Mutating a minibinder against FMN reductase

The target is FMN reductase (NADPH) from Bacillota.

Target sequence: MNNTTDLLLSRASCRKFSDTPITNEDMNAIIQCAKQAPSAGNMQMYTILNITDKELKERLSVTCDNQPFIKDASHILIFCNDMSKWDRAFTLFGAKQEGDKSIDEADFILSMQDAIIAAQNAVIAAQSMGIGTCYIGDIMENLEIHQELLHLPKYVFPCCMLVLGYFPDAPIIPPHNRYTNKYIVCENTYKELTDEEIGEMFSIGTHEETVSWMKRFYDRKINSDFFKEMGRSLNKAISEWKK

Starting binder sequence: GKKKEYLLIIFVRPLKKSDKSKKEYLEELAEIVKEAAEKFGFDVDYEIGPNSIRVRVEVEDDEELKKFLEELAKEFKEYAKKNGVQVWVFVLKE

This is the structural model for those sequences.
């Protein structure tokens, strides 16, 4: 084990921040680390919005499910998967021909992978400098509101949002539980877990406690209006890309 | 019962210019850990690296760990304020 693996194994989300703003030097270092992430064909199919405007941060805290800690963060980075620059370049330099394949789901997903990989580099870099981060999945909801608020053109989608701030007074970050390899890692090919293995994986105390927790979790995470709205927003975004 | 093993990873970052190196800060923080461990009767095994301290702690149960971490948090908060540094700690179960 070394300092890098220790950093990766200790990664944790932070929703409470110091009032001290992140310095420009630190933010630049985080952004440079994000840009050094691998991308498909070295295309860097993303654009990073560095949000410093106080009013915009406040509006994002409202549009992202009324979460006040978002506006309290020193900085917000929004990683947008972005085919707009490459698409324009392919036209400008005459590479596109009539009848060629249009931008579709493959471009949307592959560019999203580029954006998320860059964001995770930013997270690790930030944590190494005493800067806490939290992903905000709600950025993918309320598509039309976020498109207008962020002035997003066609082929640009805000797939990943990070809030960033220095850790508060000397925090001690507790252990994180992860599912054991038995349930998450397969050798060579996919192996379906048995019902018994599923029961073991998700048990939290007594059977009755597990049943109660599972219903509340399902209703909050999957069977919720927020998750339905995210589905609508993604379908709409992909549909707009394909036109 | 069987003792539980944890790994603490302690980081420091100076917030202002200082005559102390990062290594010197880490050495002082390691001494704080050692003194706290003595108060709780724990043996600790630690290693000071260029950017962090790794501390292996064996405790009887999670309540002992919690009390130890509370003592460390108090000491690190005072150290951070006195020295103008940022300190943070990650806890991993071995």
């Amino acid at each position: 084990m070394n300092n890098t693996t220790d950093l990766l194994l200790s990664r944790a989300s932070c929703r409470k921040f110091s009032d001290t703003p992140i310095t420009n030097e630190d933010m630049n270092a985080i952004i440079q680390c994000a840009k050094q992430a691998p991308s498909a064909g070295n295309m860097q199919m993303y654009t990073i919005l560095n949000i410093t405007d106080k009013e915009l941060k406040e509006r994002l805290s409202v549009t992202c499910d009324n979460q006040p800690f978002i506006k309290d963060a020193s900085h917000i980075l929004i990683f947008c998967n972005d085919m707009s620059k490459w698409d324009r370049a392919f036209t400008l330099f005459g590479a596109k021909q009539e009848g060629d394949k249009s931008i579709d789901e493959a471009d949307f997903i592959l560019s999203m992978q580029d954006a998320i990989i860059a964001a995770q580099n930013a997270v690790i870099a930030a944590q190494s400098m005493g800067i806490g981060t939290c992903y905000i999945g709600d950025i993918m909801e309320n598509l039309e509101i976020h498109q207008e608020l962020l002035h997003l053109p066609k082929y640009v989608f805000p797939c990943c949002m990070l809030v960033l701030g220095y850790f508060p007074d000397a925090p001690i970050i507790p252990p994180h539980n992860r599912y054991t390899n038995k349930y998450i890692v397969c050798e060579n090919t996919y192996k379906e877990l048995t019902d018994e293995e599923i029961g073991e994986m998700f048990s939290i105390g007594t059977h009755e406690e597990t049943v109660s927790w599972m219903k509340r979790f399902y209703d909050r995470k999957i069977n919720s209006d927020f998750f339905k709205e995210m589905g609508r927003s993604l379908n709409k975004a992909i549909s707009e890309w394909k036109k | 019962g069987k003792k539980k093993e944890y790994l603490l990873i302690i980081f420091v970052r100076p917030l202002k210019k200082s005559d102390k190196s990062k290594k010197e800060y880490l050495e002082e923080l390691a001494e704080i850990v050692k003194e706290a461990a003595e108060k709780f009767g724990f043996d600790v095994d630690y290693e000071i690296g260029p950017n962090s301290i790794r501390v292996r702690v064996e405790v009887e149960d999670d309540e002992e760990l919690k009390k130890f971490l509370e003592e460390l948090a108090k000491e690190f908060k005072e150290y951070a304020k006195k020295n103008g540094v940022q300190v943070w700690v990650f806890v991993l179960k071995e």

Every structure here, and every verdict on how a mutation affects binding, is computed rather than measured.

We begin with Q86D, in strand 4 of the binder. The starting design has no reliable placement on the target, so Q86 has no contacts to assign. If Q86D goes ahead, the starting design is predicted to remain the better binder. The variant cannot be placed reliably either, so contacts offer no explanation.

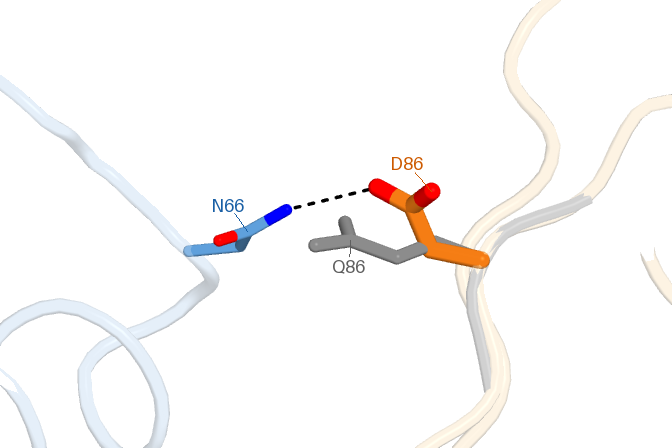
Q86D near target N66, with the old binder overlaid on the new pose, the old side chain in gray, the new one in orange and the target in blue. Each close-up shows one of several predicted models, with close polar atoms joined by dashes; the text follows the consensus of the predictions, so the two can differ.

R54K exchanges one positive side chain for another in strand 3, where the arginine likewise has no defined partner. The variant is expected to keep about the affinity of the running best. The lysine forms a salt bridge with target D6, but this brings no clear advantage, and R54 stays.

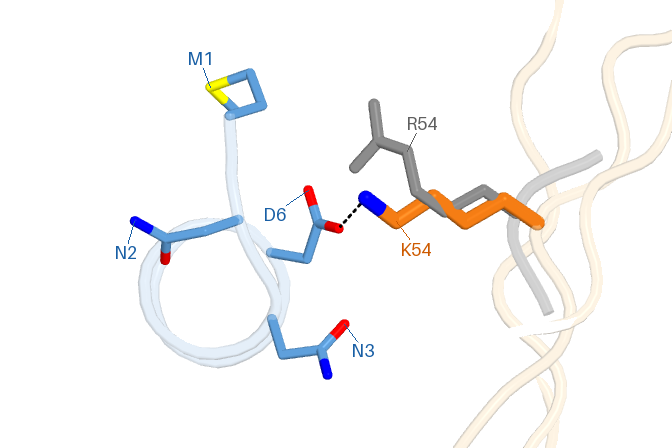
R54K with target M1, N2, N3 and D6.

V89A trims a strand 4 valine, also without assignable contacts, to a methyl side chain. Predicted target engagement is greatly improved. Binder A89 makes backbone-to-backbone hydrogen bonds with target P171 and I173 and rests against I172. A small side chain probably lets the strand settle closely along this target loop. V89A is carried forward.

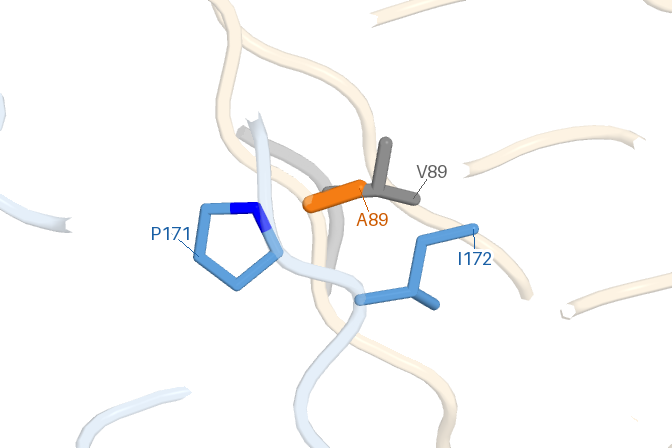
V89A with target P171 and I172.

G49E puts a glutamate in strand 2, replacing a glycine that makes no lasting contact with the target. The prediction flags a large affinity gain. E49 only grazes target N3, but other contacts rearrange. Binder R13 now packs against target Y166 instead of M129, binder Q86 trades packing on target G130 for a hydrogen bond to the F167 backbone, and binder V87 meets target A170, while binder V91 leaves target P174. The benefit may therefore be indirect. G49E joins V89A in the running best.

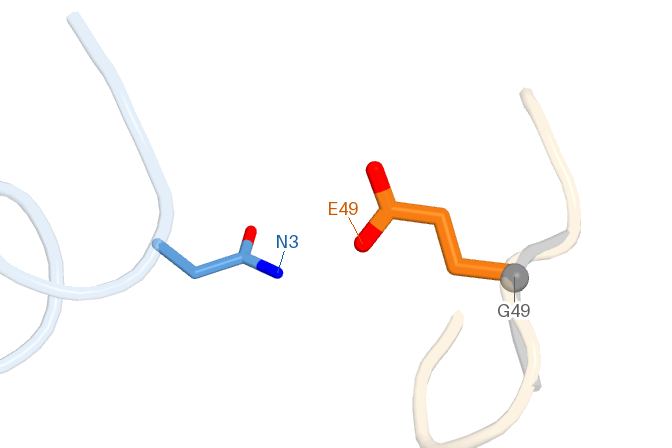
G49E near target N3, with the old binder overlaid on the new pose.

F90N replaces a strand 4 ring that lies against target S10, Q127, F167 and I173. Modelled binding worsens sharply. The asparagine touches and hydrogen bonds to S10 but reaches none of the others. A small polar group apparently cannot make up for the broad surface that the ring covers.

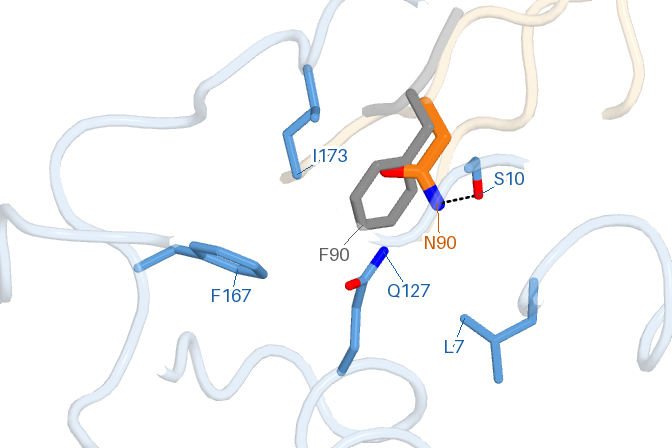
F90N with target L7, S10, Q127, F167 and I173.

R13M changes a strand 1 arginine that forms a salt bridge with target D26, hydrogen bonds to the M129 backbone, and both bonds to and leans on Y166. Engineered into the running best, it is predicted to loosen binding greatly. Methionine keeps only the packing against Y166, and contacts elsewhere shuffle. The likely cost is the arginine's charged, hydrogen-donating tip.

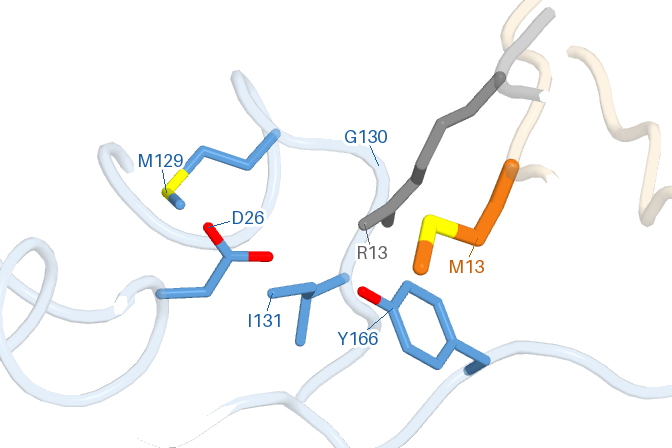
R13M with target D26, M129, G130 and Y166.

A89H puts a ring on the strand 4 residue that pairs with the backbone of target P171 and I173 and touches I172. If it goes ahead, the running best is expected to be by far the better binder. The variant no longer has a dependable bound position, which suggests that histidine is too bulky for this close approach.

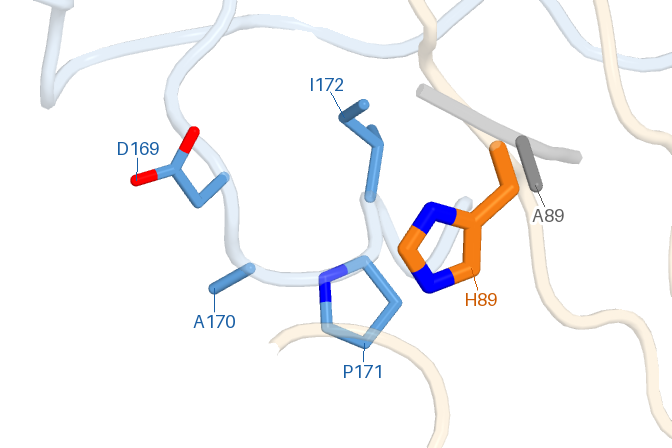
A89H with target D169, A170, P171 and I172.

A89Y places tyrosine at the same site, where alanine sits against target I172. This variant is predicted to lose much of its affinity. The binder shifts: Y89 lies against target P171 and pairs with the backbone of I172, while binder A73 and F76 lose their hold on I172. The large ring seems to force a different, poorer alignment of strand and loop.

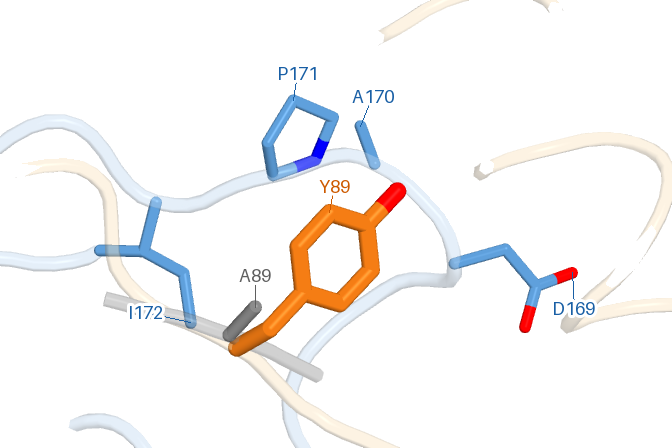
A89Y with target D169, A170, P171 and I172.

L8W enlarges a strand 1 leucine that only brushes target I172. Computed engagement falls far below that of the running best. The tryptophan does pack against I172, and binder K77 gains a salt bridge with target D169. However, binder Q86 loses its bond to target F167, and binder V87 leaves target A170. The added bulk may unseat strand 4.

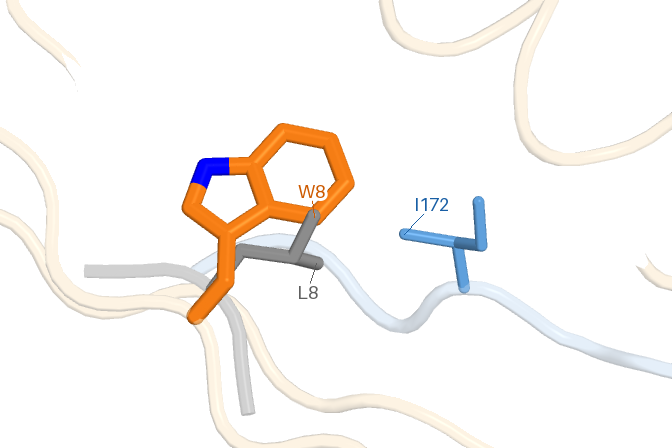
L8W with target I172.

F76A removes a helix 2 ring that presses on target I172. The calculation points to a large loss of affinity. Alanine makes only glancing contact with target A170, and binder L72 now touches I172. That substitute apparently covers the hydrophobic isoleucine less well than phenylalanine does.

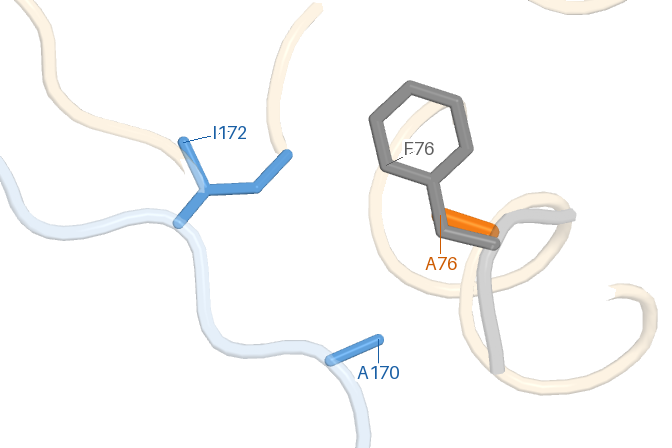
F76A with target A170 and I172.

L7Y alters a strand 1 leucine that scarcely reaches target D6. Predicted binding becomes much worse. The tyrosine finds no stable partner, binder R13 stops packing against target Y166, and binder Q86 loses its bond to target F167. The marginal contact at position 7 does not explain so large an effect.

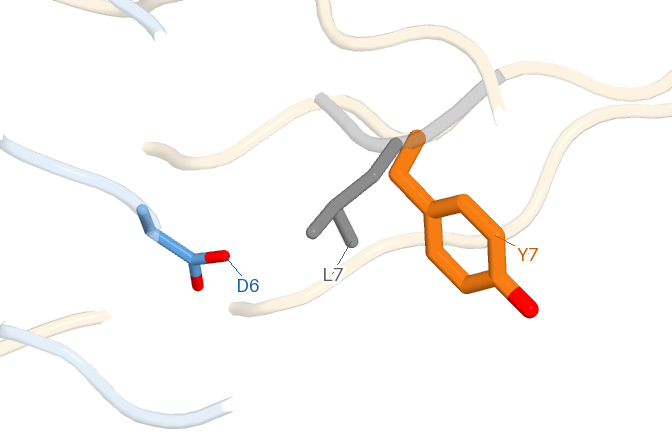
L7Y with target D6.

Q86E puts a charge on the strand 4 glutamine, which in the running best hydrogen bonds to the backbone of target G130 and F167 and rests on Y166. The mutation is expected to weaken binding greatly. Glutamate bonds to target S18 and T20 instead, and binder I9, K77 and V87 lose packing as other contacts form. Unlike an amide, a carboxylate cannot donate hydrogen bonds to backbone carbonyls, which may be why it turns elsewhere.

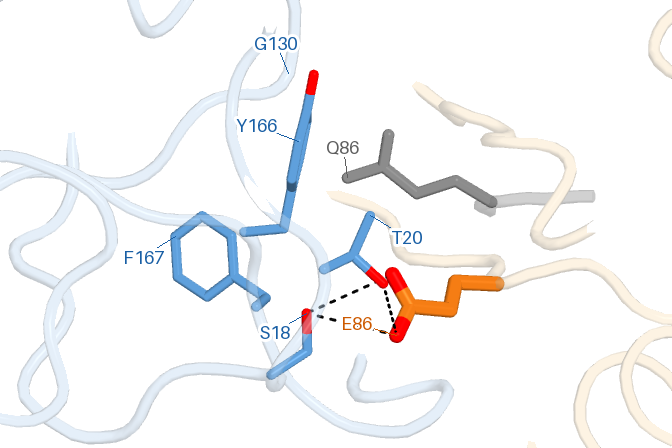
Q86E with target S18, T20, G130, Y166 and F167.

A89V restores the original valine, now with E49 present, where alanine pairs with target P171 and I173 and touches I172. If it goes ahead, the running best is predicted to bind far better than the variant. Valine keeps all those contacts, but binder F76 comes off target I172. Together with histidine and tyrosine, this suggests that even modest extra bulk here disturbs the fit around the loop.

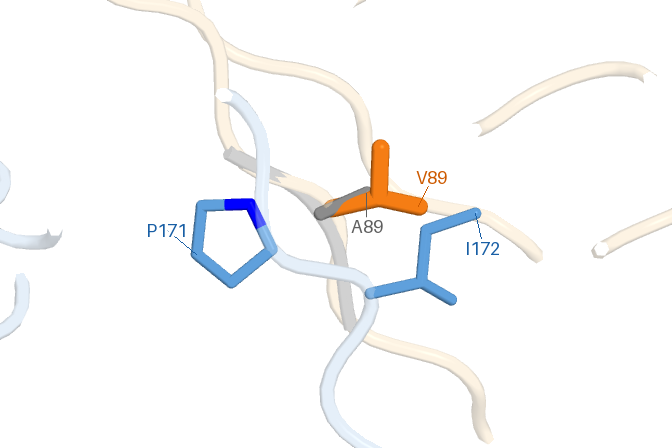
A89V with target P171 and I172.

L8P puts proline in strand 1, in place of the leucine that lightly touches target I172. The variant is expected to suffer a large drop in affinity. Proline has no persistent target contact, and binder R13 and Q86 lose, respectively, their packing on target Y166 and their bond to target F167. Proline lacks a backbone NH and fits poorly in strands, so it may distort the binder's sheet.

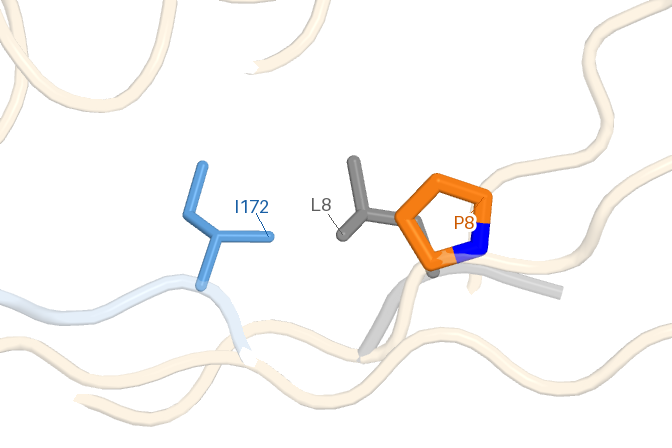
L8P with target I172.

K77E reverses the charge of a helix 2 lysine lying against target D169. Modelled engagement is reduced relative to the running best. The glutamate still touches D169, which brings like charges close together, and their repulsion is the likely cause.

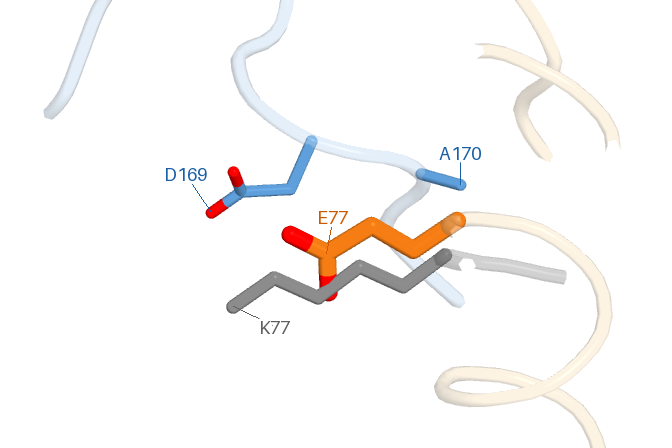
K77E with target D169 and A170.

L92Y replaces a strand 4 leucine nestled against D6, L9 and S10 on a target helix. The prediction flags a large affinity loss. Of these partners, tyrosine keeps only L9. Binder V91 also moves from target P175 to I172, and binder R13 and Q86 give up some of their contacts. The longer, rigid ring probably fits this helix surface poorly.

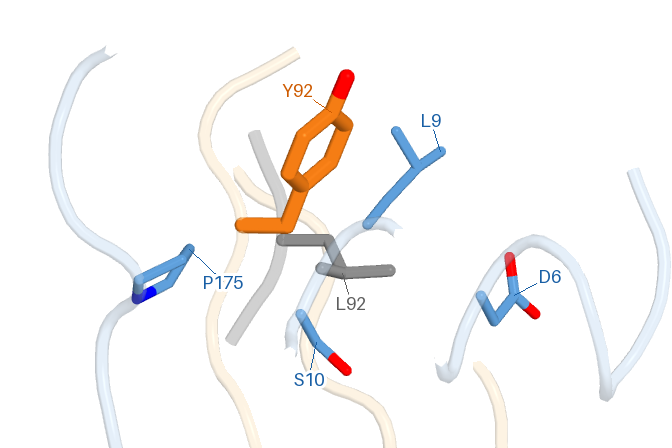
L92Y with target D6, L9, S10 and P175.

V91I adds a carbon to a strand 4 valine that pairs with the backbone of target I173 and rests on P175. Computed binding worsens. Isoleucine keeps the backbone bond but packs against target I172 and P174 instead. Binder K77 gains a salt bridge with target D169, yet R13 packing on target Y166 and the Q86 bond to target F167 are lost. A small displacement of the strand may cost more than it gains.

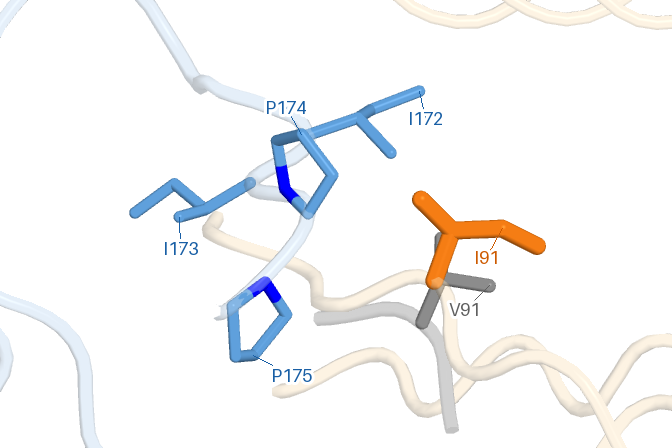
V91I with target I172, I173, P174 and P175.

Q86R introduces a long, positive side chain where glutamine bonds to the backbone of target G130 and F167 and touches Y166. Built into the running best, it is predicted to loosen binding greatly. Arginine still touches Y166 but loses the hydrogen bonds, and binder R13, F90 and L92 each lose some packing. Since arginine can donate hydrogen bonds, glutamine's length and neutrality probably matter as well.

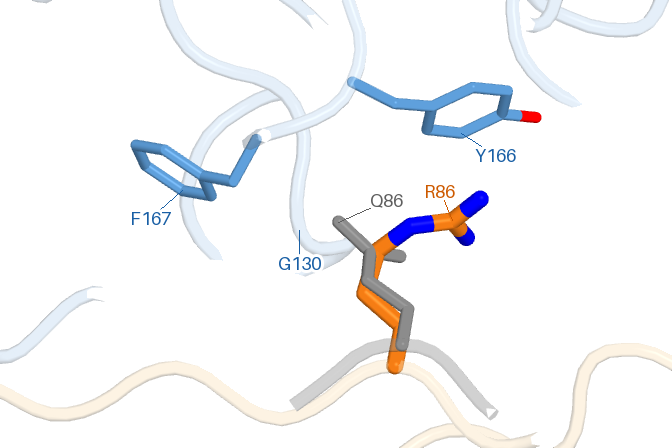
Q86R with target G130, Y166 and F167.

The best design overall is G49E/V89A. It is predicted to bind far better than the starting design, and its interface is modelled with confidence.

Final binder sequence: GKKKEYLLIIFVRPLKKSDKSKKEYLEELAEIVKEAAEKFGFDVDYEIEPNSIRVRVEVEDDEELKKFLEELAKEFKEYAKKNGVQVWAFVLKE

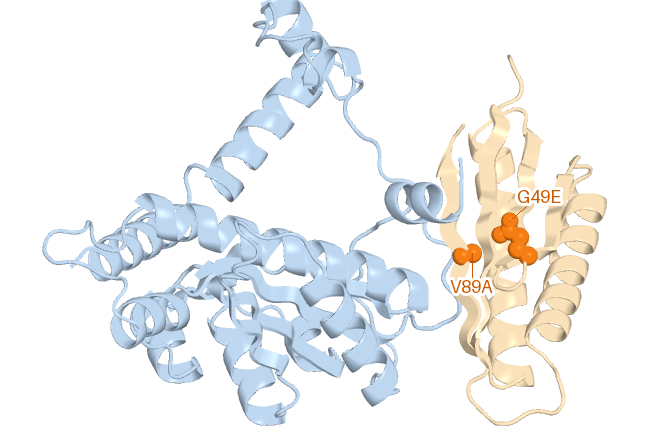
The final complex, with the target in pale blue, the binder in pale orange and the G49E/V89A side chains as orange spheres.

Against this target, the predictions favor a binder whose strand 4 runs along the target loop from F167 to N177, with binder A89 and V91 hydrogen bonded to the loop's backbone. Position 89 does best small, with alanine preferred to valine, histidine and tyrosine, and position 91 prefers valine to isoleucine. Binder W88, F90 and L92 supply broad hydrophobic packing, with a ring favored over asparagine at 90 and leucine over tyrosine at 92, while W88 is untested. From helix 2, binder L69, A73 and F76 gather around target I172, and the large side chain at 76 appears important.

Around this core, the predictions favor well-matched polar groups: arginine at 13 for target D26, M129 and Y166, glutamine at 86 for the backbone of target G130 and F167, and lysine rather than glutamate at 77 beside target D169. Binder R54 forms a salt bridge with target D6, and lysine does about as well there, though it is tested only in the starting design. Glutamate is favored over glycine at 49 despite making little direct contact.

The changes to avoid are extra bulk at binder position 89, a charge at 86, tyrosine at 7, and tryptophan or proline at 8. Several variants gain new contacts and still lose predicted affinity, so any added contact has to be weighed against what it displaces, especially around target Y166, F167 and I172.